Engineer: How does a binder cover exposed, greasy β-strands while also satisfying the charges around them? That is the problem at this site on an ACT domain-containing protein from Eubacteriales.

The target sequence is: MFVKQLSVFVENKQGALSDVVALLSENGINMRAISIADTQDFGVLRMIVQDCEKAKAVLKAEKVIVAVNEVVAVELADKPGALSEVLKVLSGGGVNVEYMYAFVNPVKQSSACVVLRATDNEKAAGLLKERNIPLISQEELDAI

The starting minibinder, 81 residues long, is: MSEIRRPLRGMSEEFLRLIAREDPRVYVVRDEETGEYYIAIRRDRSERAVDLFVEFLRLLAEEGELTPENVRRLIRIFVRR

Here is the predicted structure of the unmutated complex.
Amino acid sequence: MFVKQLSVFVENKQGALSDVVALLSENGINMRAISIADTQDFGVLRMIVQDCEKAKAVLKAEKVIVAVNEVVAVELADKPGALSEVLKVLSGGGVNVEYMYAFVNPVKQSSACVVLRATDNEKAAGLLKERNIPLISQEELDAI
Amino acid sequence: MSEIRRPLRGMSEEFLRLIAREDPRVYVVRDEETGEYYIAIRRDRSERAVDLFVEFLRLLAEEGELTPENVRRLIRIFVRR
């Protein structure tokens, strides 16, 4: 089970990032997590939001170039080595992680959460489930 | 000048033609033996920047959002100095 991520193309020019964030905020869209993959000329803004399809529509109406893709959301135990365990499970199963970033789990205050994109998300999710590592569903994220 | 090549799986012929016309530093190459298409970038760009750009193009193609307008805008930004 995967969660939806917005991927927003952003020029490297003044105000571009803040304009996207403001547009979503003005339309009542809460951001759960944000990360930017930046290069010299452009970036891709990656976001987890509560209402991904509304966010996409809002951005498209303002001619912002946006896509939606799936990522795996993982709940980490609040102890040293929790992330290392996740990464060892994936690498041991031959799954490559392309990127990851953290987000705050509003349901459990004492746990950390990460979003990751694997080359093979289905295999990644399967390997983690086999090891009883909890995945966070889109329904759970939508519940606040 | 060196170039970086990445596969263009799943992209339409319309997109391929648009790339070839927009800027000569970004173009499409066809492998004659396999028939596969590659985007080739003849510009001093890091592999990271090329990978990120190609990933985003693929995401748009999967959603049917790889329009002529979007292609033009993306290519122009990517090749800008």
């Amino acid at each position: 089970m995967f969660v939806k991520q917005l991927s927003v193309f952003v020029e490297n020019k003044q105000g571009a990032l803040s304009d996207v964030v403001a547009l979503l905020s003005e339309n009542g869209i809460n951001m759960r997590a944000i990360s930017i993959a930046d290069t010299q000329d452009f970036g891709v803004l990656r976001m987890i939001v509560q209402d991904c399809e509304k966010a996409k529509a809002v951005l498209k109406a303002e001619k912002v170039i946006v896509a939606v893709n799936e990522v795996v959301a993982v709940e980490l135990a609040d102890k040293p080595g929790a992330l290392s365990e996740v990464l060892k499970v994936l690498s041991g199963g031959g799954v490559n992680v392309e990127y990851m970033y953290a987000f705050v789990n509003p349901v459990k205050q004492s746990s950390a959460c990460v979003v990751l994109r694997a080359t093979d998300n289905e295999k990644a999710a399967g390997l983690l489930k086999e090891r009883n590592i909890p995945l966070i569903s889109q329904e759970e994220l939508d519940a606040i | 000048m060196s170039e970086i090549r990445r596969p263009l799986r799943g992209m339409s012929e319309e997109f391929l033609r648009l790339i070839a016309r927009e800027d000569p530093r970004v173009y499409v190459v066809r492998d004659e033996e396999t028939g596969e298409y590659y985007i080739a970038i003849r510009r001093d760009r890091s592999e990271r920047a090329v990978d990120l750009f190609v990933e985003f193009l693929r995401l748009l193609a999967e959603e049917g959002e790889l329009t002529p307008e979007n292609v033009r805008r993306l290519i122009r930004i990517f090749v800008r100095r």

Analyst: It meets the site mainly with its second and third helices. Every structure and outcome here is a computed guess, not a measurement. Each mutant is compared with the parent, the best design up to that point.

Engineer: Binder Leu74, in helix 3, rests against target Phe9 and Ile65. What happens to binding if we change leucine 74 to methionine?

Analyst: It is predicted to improve, and this mutant becomes the parent. Methionine keeps both partners, and binder Phe53 now also reaches target Phe9. A flexible, unbranched side chain may settle more easily into this hydrophobic patch.

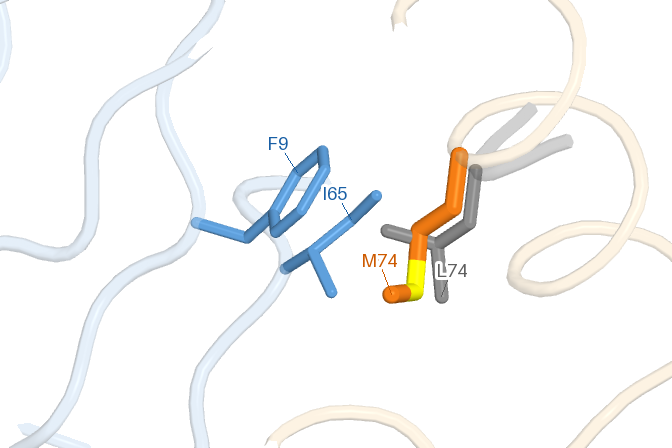
Leucine 74 to methionine beside target Phe9 and Ile65, with the old side chain gray, the new one orange and target residues blue. Each close-up shows one of several predicted models, with close polar atoms joined by dashes; a bond that most other predictions lack is treated as absent in the text.

Engineer: Binder Phe56, in helix 2, covers target Ser7, Val8, Phe9, Val44, Ile65, Val66 and Ala67. Is phenylalanine 56 to methionine enhancing, neutral or detrimental?

Analyst: Neutral in the prediction, so the parent stays. Methionine retains target Ser7, Phe9, Ile65 and Val66, while binder Leu60 picks up Ala67. An aromatic ring seems dispensable here.

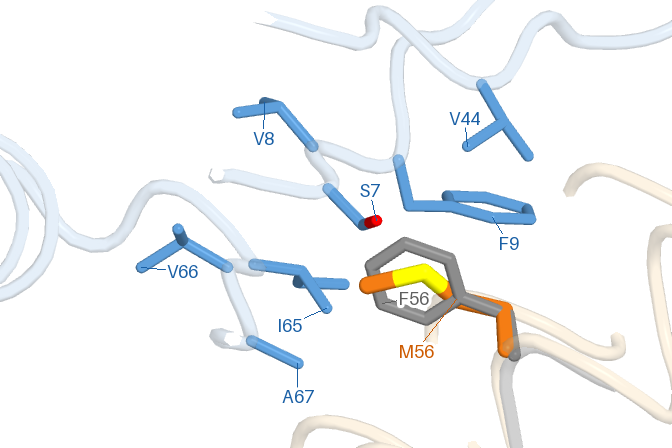
Phenylalanine 56 to methionine among target Ser7, Val8, Phe9, Val44, Ile65, Val66 and Ala67.

Engineer: Binder Leu60, a turn further along, leans on target Ile65. Does leucine 60 to alanine compromise recognition?

Analyst: No, predicted recognition is about the same, and leucine stays. Alanine loses target Ile65 and only grazes Ala67. Other binder residues also cover Ile65, which may make the loss cheap.

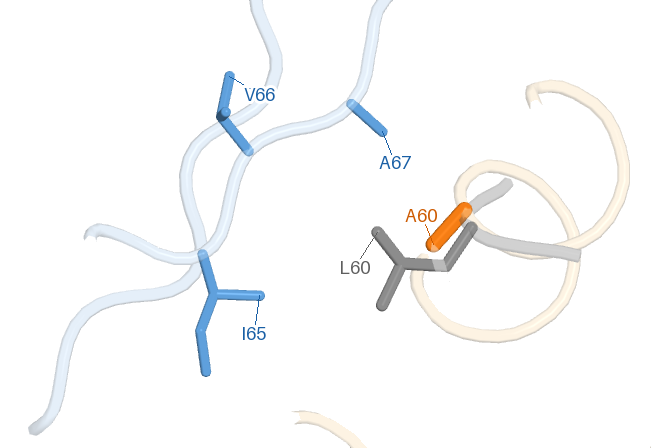
Leucine 60 to alanine near target Ile65, Val66 and Ala67.

Engineer: Back to binder Phe56, lying across the target's strands. How would phenylalanine 56 to aspartate change the interaction?

Analyst: It is predicted to weaken it greatly, so we keep the parent. Aspartate touches target Phe9 and forms a salt bridge with Arg46, but the pose shifts, and binder Leu52 leaves target Ala37 and Phe42. The new bridge probably cannot repay the cost of putting a charge on a greasy surface.

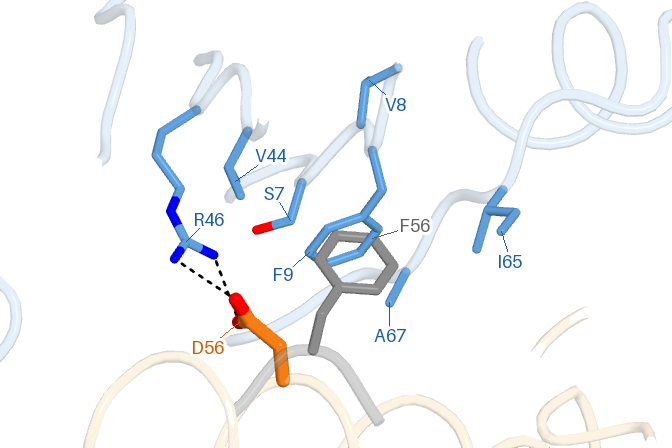
Phenylalanine 56 to aspartate with target Ser7, Val8, Phe9, Val44, Arg46, Ile65 and Ala67.

Engineer: Take leucine 18 to isoleucine, phenylalanine 56 to methionine, glutamate 63 to aspartate and phenylalanine 78 to leucine. Binder Leu18 has no lasting target contact, and Phe56 covers the strands. Glu63 pairs with target Lys56 and hydrogen-bonds to the Val68 backbone, while Phe78 touches target Asp41 and Phe42. Does this combination favor binding or disfavor it?

Analyst: The prediction favors it, and it becomes the parent. Binder Asp63 preserves glutamate's interactions, Met56 covers much of the same patch, Leu78 only brushes the target, and Ile18 stays clear. Methionine 56 alone is neutral, and no single change can be credited.

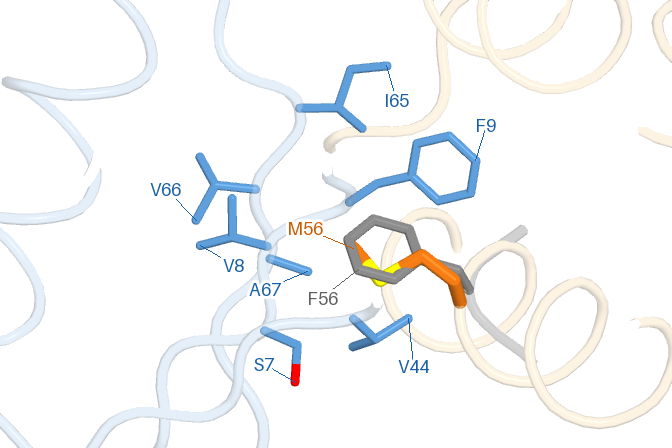
Phenylalanine 56 to methionine against target Ser7, Val8, Phe9, Val44, Ile65, Val66 and Ala67.

Engineer: Binder Leu59 touches target Asn69, while binder Phe15 and Asp23 have no stable partner on the target. Is phenylalanine 15 to glutamine, aspartate 23 to histidine and leucine 59 to alanine worth synthesizing for tighter binding?

Analyst: Likely so: predicted binding improves, and all three are carried forward. Binder Ala59 makes a backbone hydrogen bond with target Asn69, and binder Ala49 and Glu55 gain target Phe42 and Tyr99, respectively. The smaller residue may let helix 2 settle, though the two changes away from the interface could also contribute.

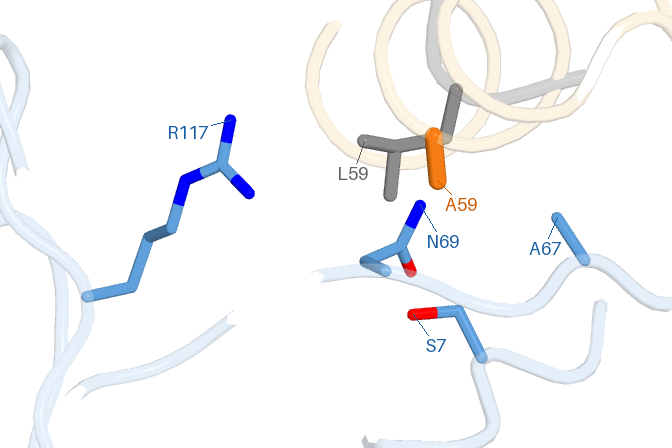
Leucine 59 to alanine near target Ser7, Ala67, Asn69 and Arg117.

Engineer: Binder Glu62 pairs with target Arg117, Ile77 touches target Glu11, Asp41 and Phe42, and Arg80 bridges to those two acids. What happens with glutamate 62 to aspartate, isoleucine 77 to valine and arginine 80 to glutamine?

Analyst: Nothing much in the prediction, so the parent stands. Aspartate keeps its bridge, valine keeps its neighbors and adds target Phe9, and glutamine merely skims Asp41. Arginine's bridges may be worth little, or the other changes may offset their loss.

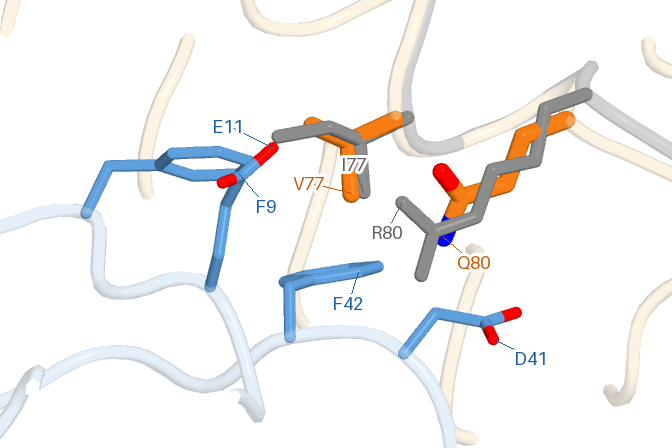
Isoleucine 77 to valine and arginine 80 to glutamine beside target Phe9, Glu11, Asp41 and Phe42.

Engineer: Classify phenylalanine 53 to methionine, glutamate 55 to aspartate, glutamate 65 to leucine and isoleucine 77 to histidine. Binder Phe53 and Ile77 both meet target Phe42. Glu55 pairs with target Arg46 and touches Tyr99, and Glu65 pairs with target Lys56 and Lys60.

Analyst: Detrimental, as predicted, and not adopted. Methionine and histidine still reach target Phe42, but leucine cannot pair with the lysines. Binder Asp55 holds target Arg46 yet loses Tyr99 and sits near the like charge of Glu98. Poorer charge matching is a plausible cause, though the changes cannot be separated.

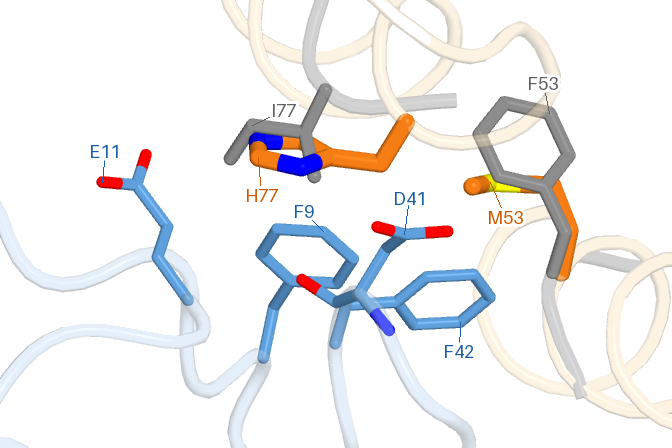
Isoleucine 77 to histidine and phenylalanine 53 to methionine near target Phe9, Glu11, Asp41 and Phe42.

Engineer: Binder Leu52 lies against target Ala37, Asp38 and Phe42, while Glu55 and Glu62 pair with target Arg46 and Arg117. Do leucine 52 to arginine, glutamate 55 to glutamine and glutamate 62 to aspartate compromise recognition?

Analyst: No, it is predicted to be roughly unaffected, and the parent remains. Arginine touches target Ala37, Thr39 and Phe42, its long hydrocarbon stem perhaps standing in for leucine. Glutamine hydrogen-bonds to target Arg46, and aspartate keeps Arg117.

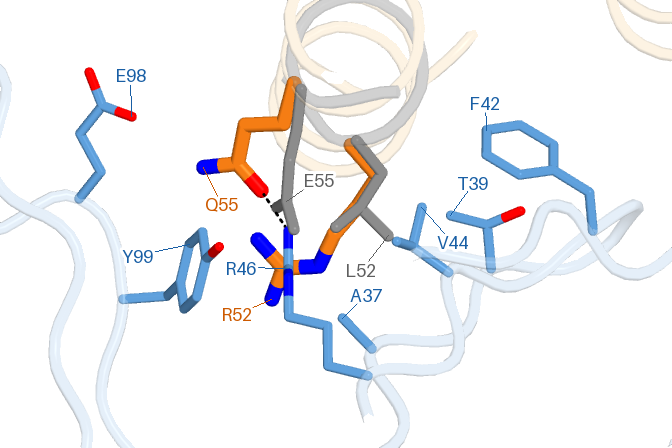
Leucine 52 to arginine and glutamate 55 to glutamine with target Ala37, Thr39, Phe42, Val44, Arg46, Glu98 and Tyr99.

Engineer: How would leucine 52 to histidine, phenylalanine 53 to tyrosine, aspartate 63 to tryptophan and arginine 80 to phenylalanine change the interaction? The first two binder residues meet target Phe42, Asp63 holds target Lys56 and the Val68 backbone, and Arg80 bridges target Glu11 and Asp41.

Analyst: They are expected to weaken it sharply, and none is kept. Histidine still meets target Phe42, tyrosine hardly does, and phenylalanine makes no lasting contact. Tryptophan touches target Val68 without the hydrogen bond or the Lys56 bridge. Since losing binder Arg80 is tolerated in another mutant, I suspect position 63, but nothing isolates it.

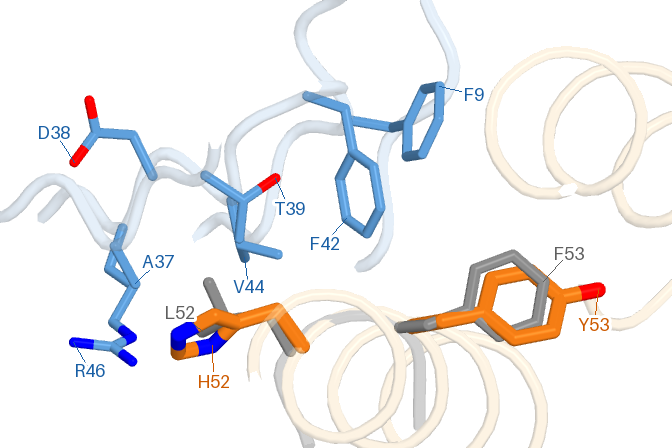
Leucine 52 to histidine and phenylalanine 53 to tyrosine near target Phe9, Ala37, Asp38, Thr39, Phe42, Val44 and Arg46.

Engineer: Binder Arg45, in a loop, pairs with target Asp41; Leu52 sits by target Ala37 and Phe42, and Glu55 holds target Arg46. Do arginine 45 to proline, leucine 52 to glutamate and glutamate 55 to glutamine favor binding or disfavor it?

Analyst: They strongly disfavor it in the prediction, so the parent stays. Proline loses contact, binder Glu52 bridges to target Arg46, and Gln55 hydrogen-bonds to target Glu98 instead. Glutamine 55 also appears in a neutral mutant, so likelier causes are a carboxylate against hydrophobic residues or proline constraining the loop.

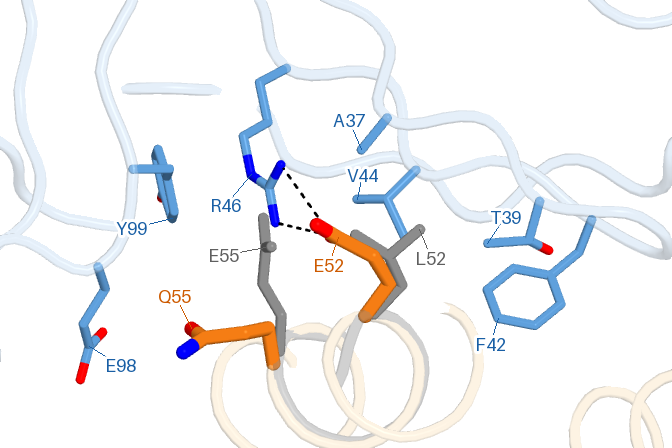
Leucine 52 to glutamate and glutamate 55 to glutamine with target Ala37, Thr39, Phe42, Val44, Arg46, Glu98 and Tyr99.

Engineer: Binder Arg48, in helix 2, hydrogen-bonds to the backbone of target Asp38. Is arginine 48 to serine worth making for tighter binding?

Analyst: Probably not; predicted binding looks unchanged, and arginine stays. Serine has no persistent target contact. A hydrogen bond at the rim competes with water, so it may add little.

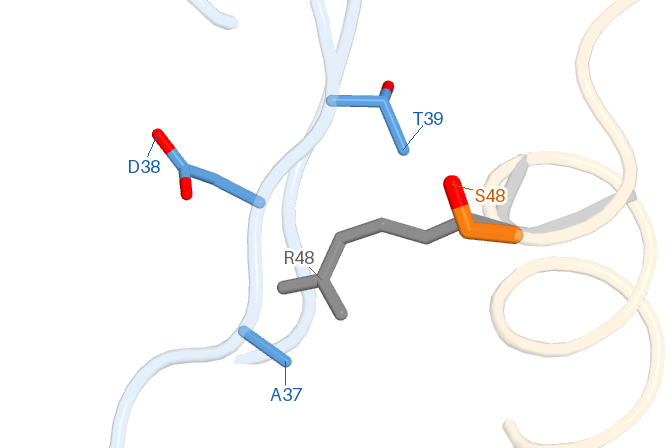
Arginine 48 to serine beside target Ala37, Asp38 and Thr39.

Engineer: Binder Glu65, in the loop after helix 2, pairs with target Lys56 and Lys60. What happens with glutamate 65 to aspartate?

Analyst: Predicted binding is about the same, so we keep glutamate. The shorter acid bridges only to target Lys60. That may suffice because the parent's Asp63 also serves target Lys56.

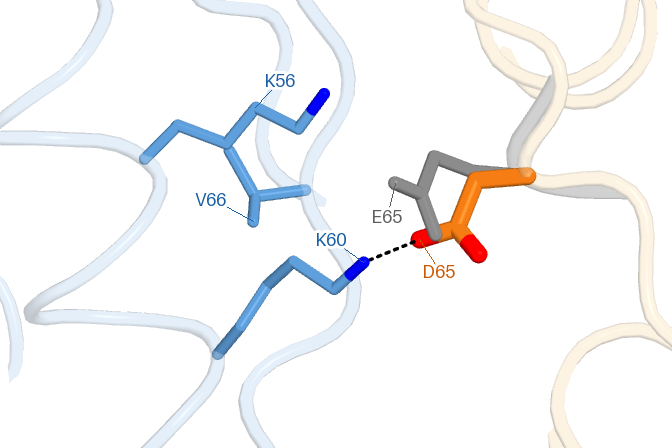
Glutamate 65 to aspartate near target Lys56, Lys60 and Val66.

Engineer: Return to binder Arg45 and its salt bridge with target Asp41. How would you classify arginine 45 to valine?

Analyst: Enhancing, by the prediction, and this becomes the parent. Valine has no regular target contact, and nothing is gained elsewhere, so the contacts do not explain it. The bridge appears dispensable, which suggests that its loss is not the trouble in the proline mutant.

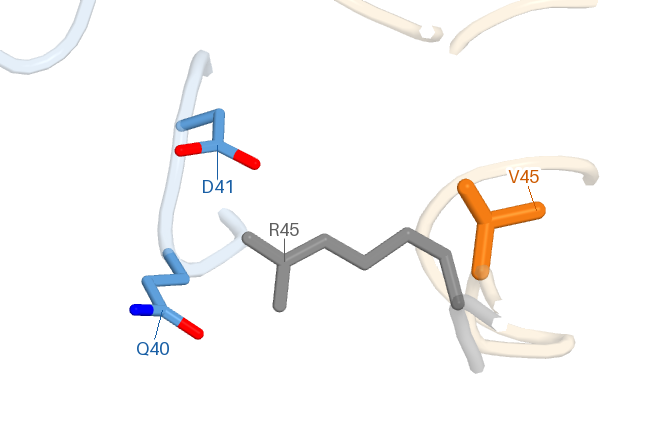
Arginine 45 to valine near target Gln40 and Asp41.

Engineer: Binder Met74 lies against target Phe9 and Ile65. Does methionine 74 to phenylalanine compromise recognition?

Analyst: Yes, severely in the prediction, so methionine stays. The ring touches target Phe9 and Phe42 but loses Ile65, and binder Phe53 loses target Phe42. Hydrophobicity alone seems insufficient: a rigid ring probably fits this space worse than leucine or methionine.

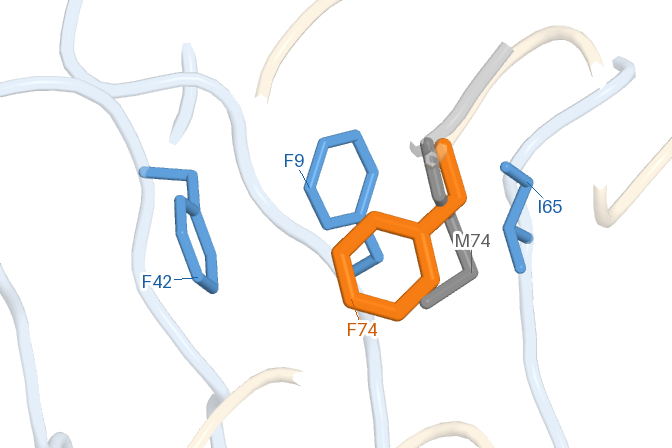
Methionine 74 to phenylalanine among target Phe9, Phe42 and Ile65.

Engineer: Binder Glu22 sits in a loop with no sustained target contact. How would glutamate 22 to alanine change the interaction?

Analyst: It is expected to leave it much as it is, and the parent stands. Alanine also stays clear of the target, while binder Leu78 replaces Phe53 against target Phe42. Position 22 is probably too remote to matter much.

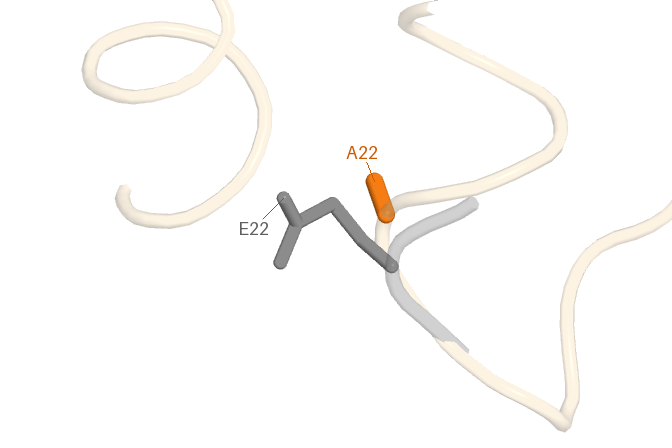
Glutamate 22 to alanine, with no target residue close enough to be drawn.

Engineer: Binder Glu55 meets target Arg46 and Tyr99, Ala59 lightly brushes the strands around target Asn69, and Met74 covers target Phe9 and Ile65. Do glutamate 55 to aspartate, alanine 59 to serine and methionine 74 to arginine favor binding or disfavor it?

Analyst: They heavily disfavor predicted binding and are not kept. Aspartate holds target Arg46 but again approaches Glu98, and serine makes a backbone hydrogen bond with Asn69. Arginine retains methionine's neighbors, placing a charge against hydrophobic side chains, and binder Met56 loses target Ser7 and Val8. That charge is a likely cause, though aspartate 55 may share the blame.

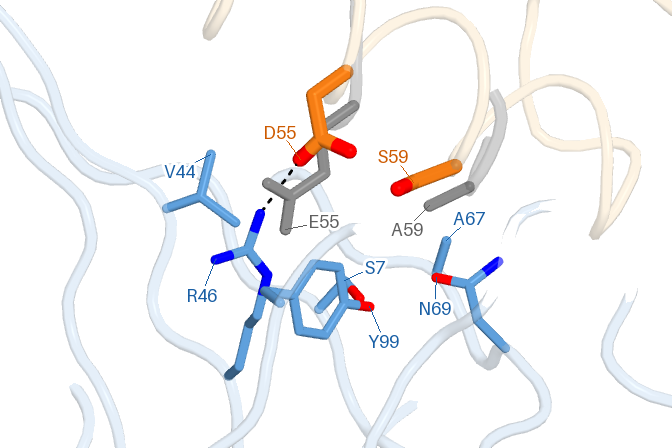
Glutamate 55 to aspartate and alanine 59 to serine with target Ser7, Val44, Arg46, Ala67, Asn69 and Tyr99.

Engineer: Which design is best overall?

Analyst: The valine 45 mutant, which also carries Gln15, Ile18, His23, Met56, Ala59, Asp63, Met74 and Leu78. It has a confidently modelled interface and is predicted to bind far better than the start.

Its sequence is: MSEIRRPLRGMSEEQLRIIAREHPRVYVVRDEETGEYYIAIRRDVSERAVDLFVEMLRALAEDGELTPENVRRMIRILVRR

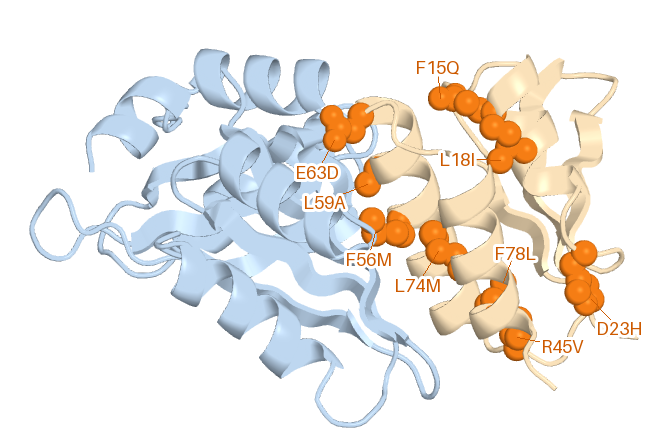
The final complex, with the target pale blue, the binder pale orange and side chains that differ from the start as orange spheres.

Engineer: What does this target want from a binder?

Analyst: The predictions favor hydrophobic cover over target Phe9, Val44 and Ile65: methionine or phenylalanine at binder position 56, and methionine at 74. Binder Leu52, Phe53 and Ile77 surround target Phe42, and a small residue at 59 appears compatible with a good fit.

Around that core, the favored design places acids at binder positions 63 and 65 for target Lys56 and Lys60, at 55 for Arg46, and at 62 for Arg117. Binder positions 48 and 60 tolerate trimming, and valine is favored over arginine at 45.

The clearest things to avoid are aspartate at binder position 56 and phenylalanine at 74. Arginine at 74, glutamate at 52, proline at 45, aspartate at 55 and removal of the acids at 63 or 65 are suspect, though each appears only alongside other changes. In these predictions, a well-fitted hydrophobic core counts for more than an extra salt bridge.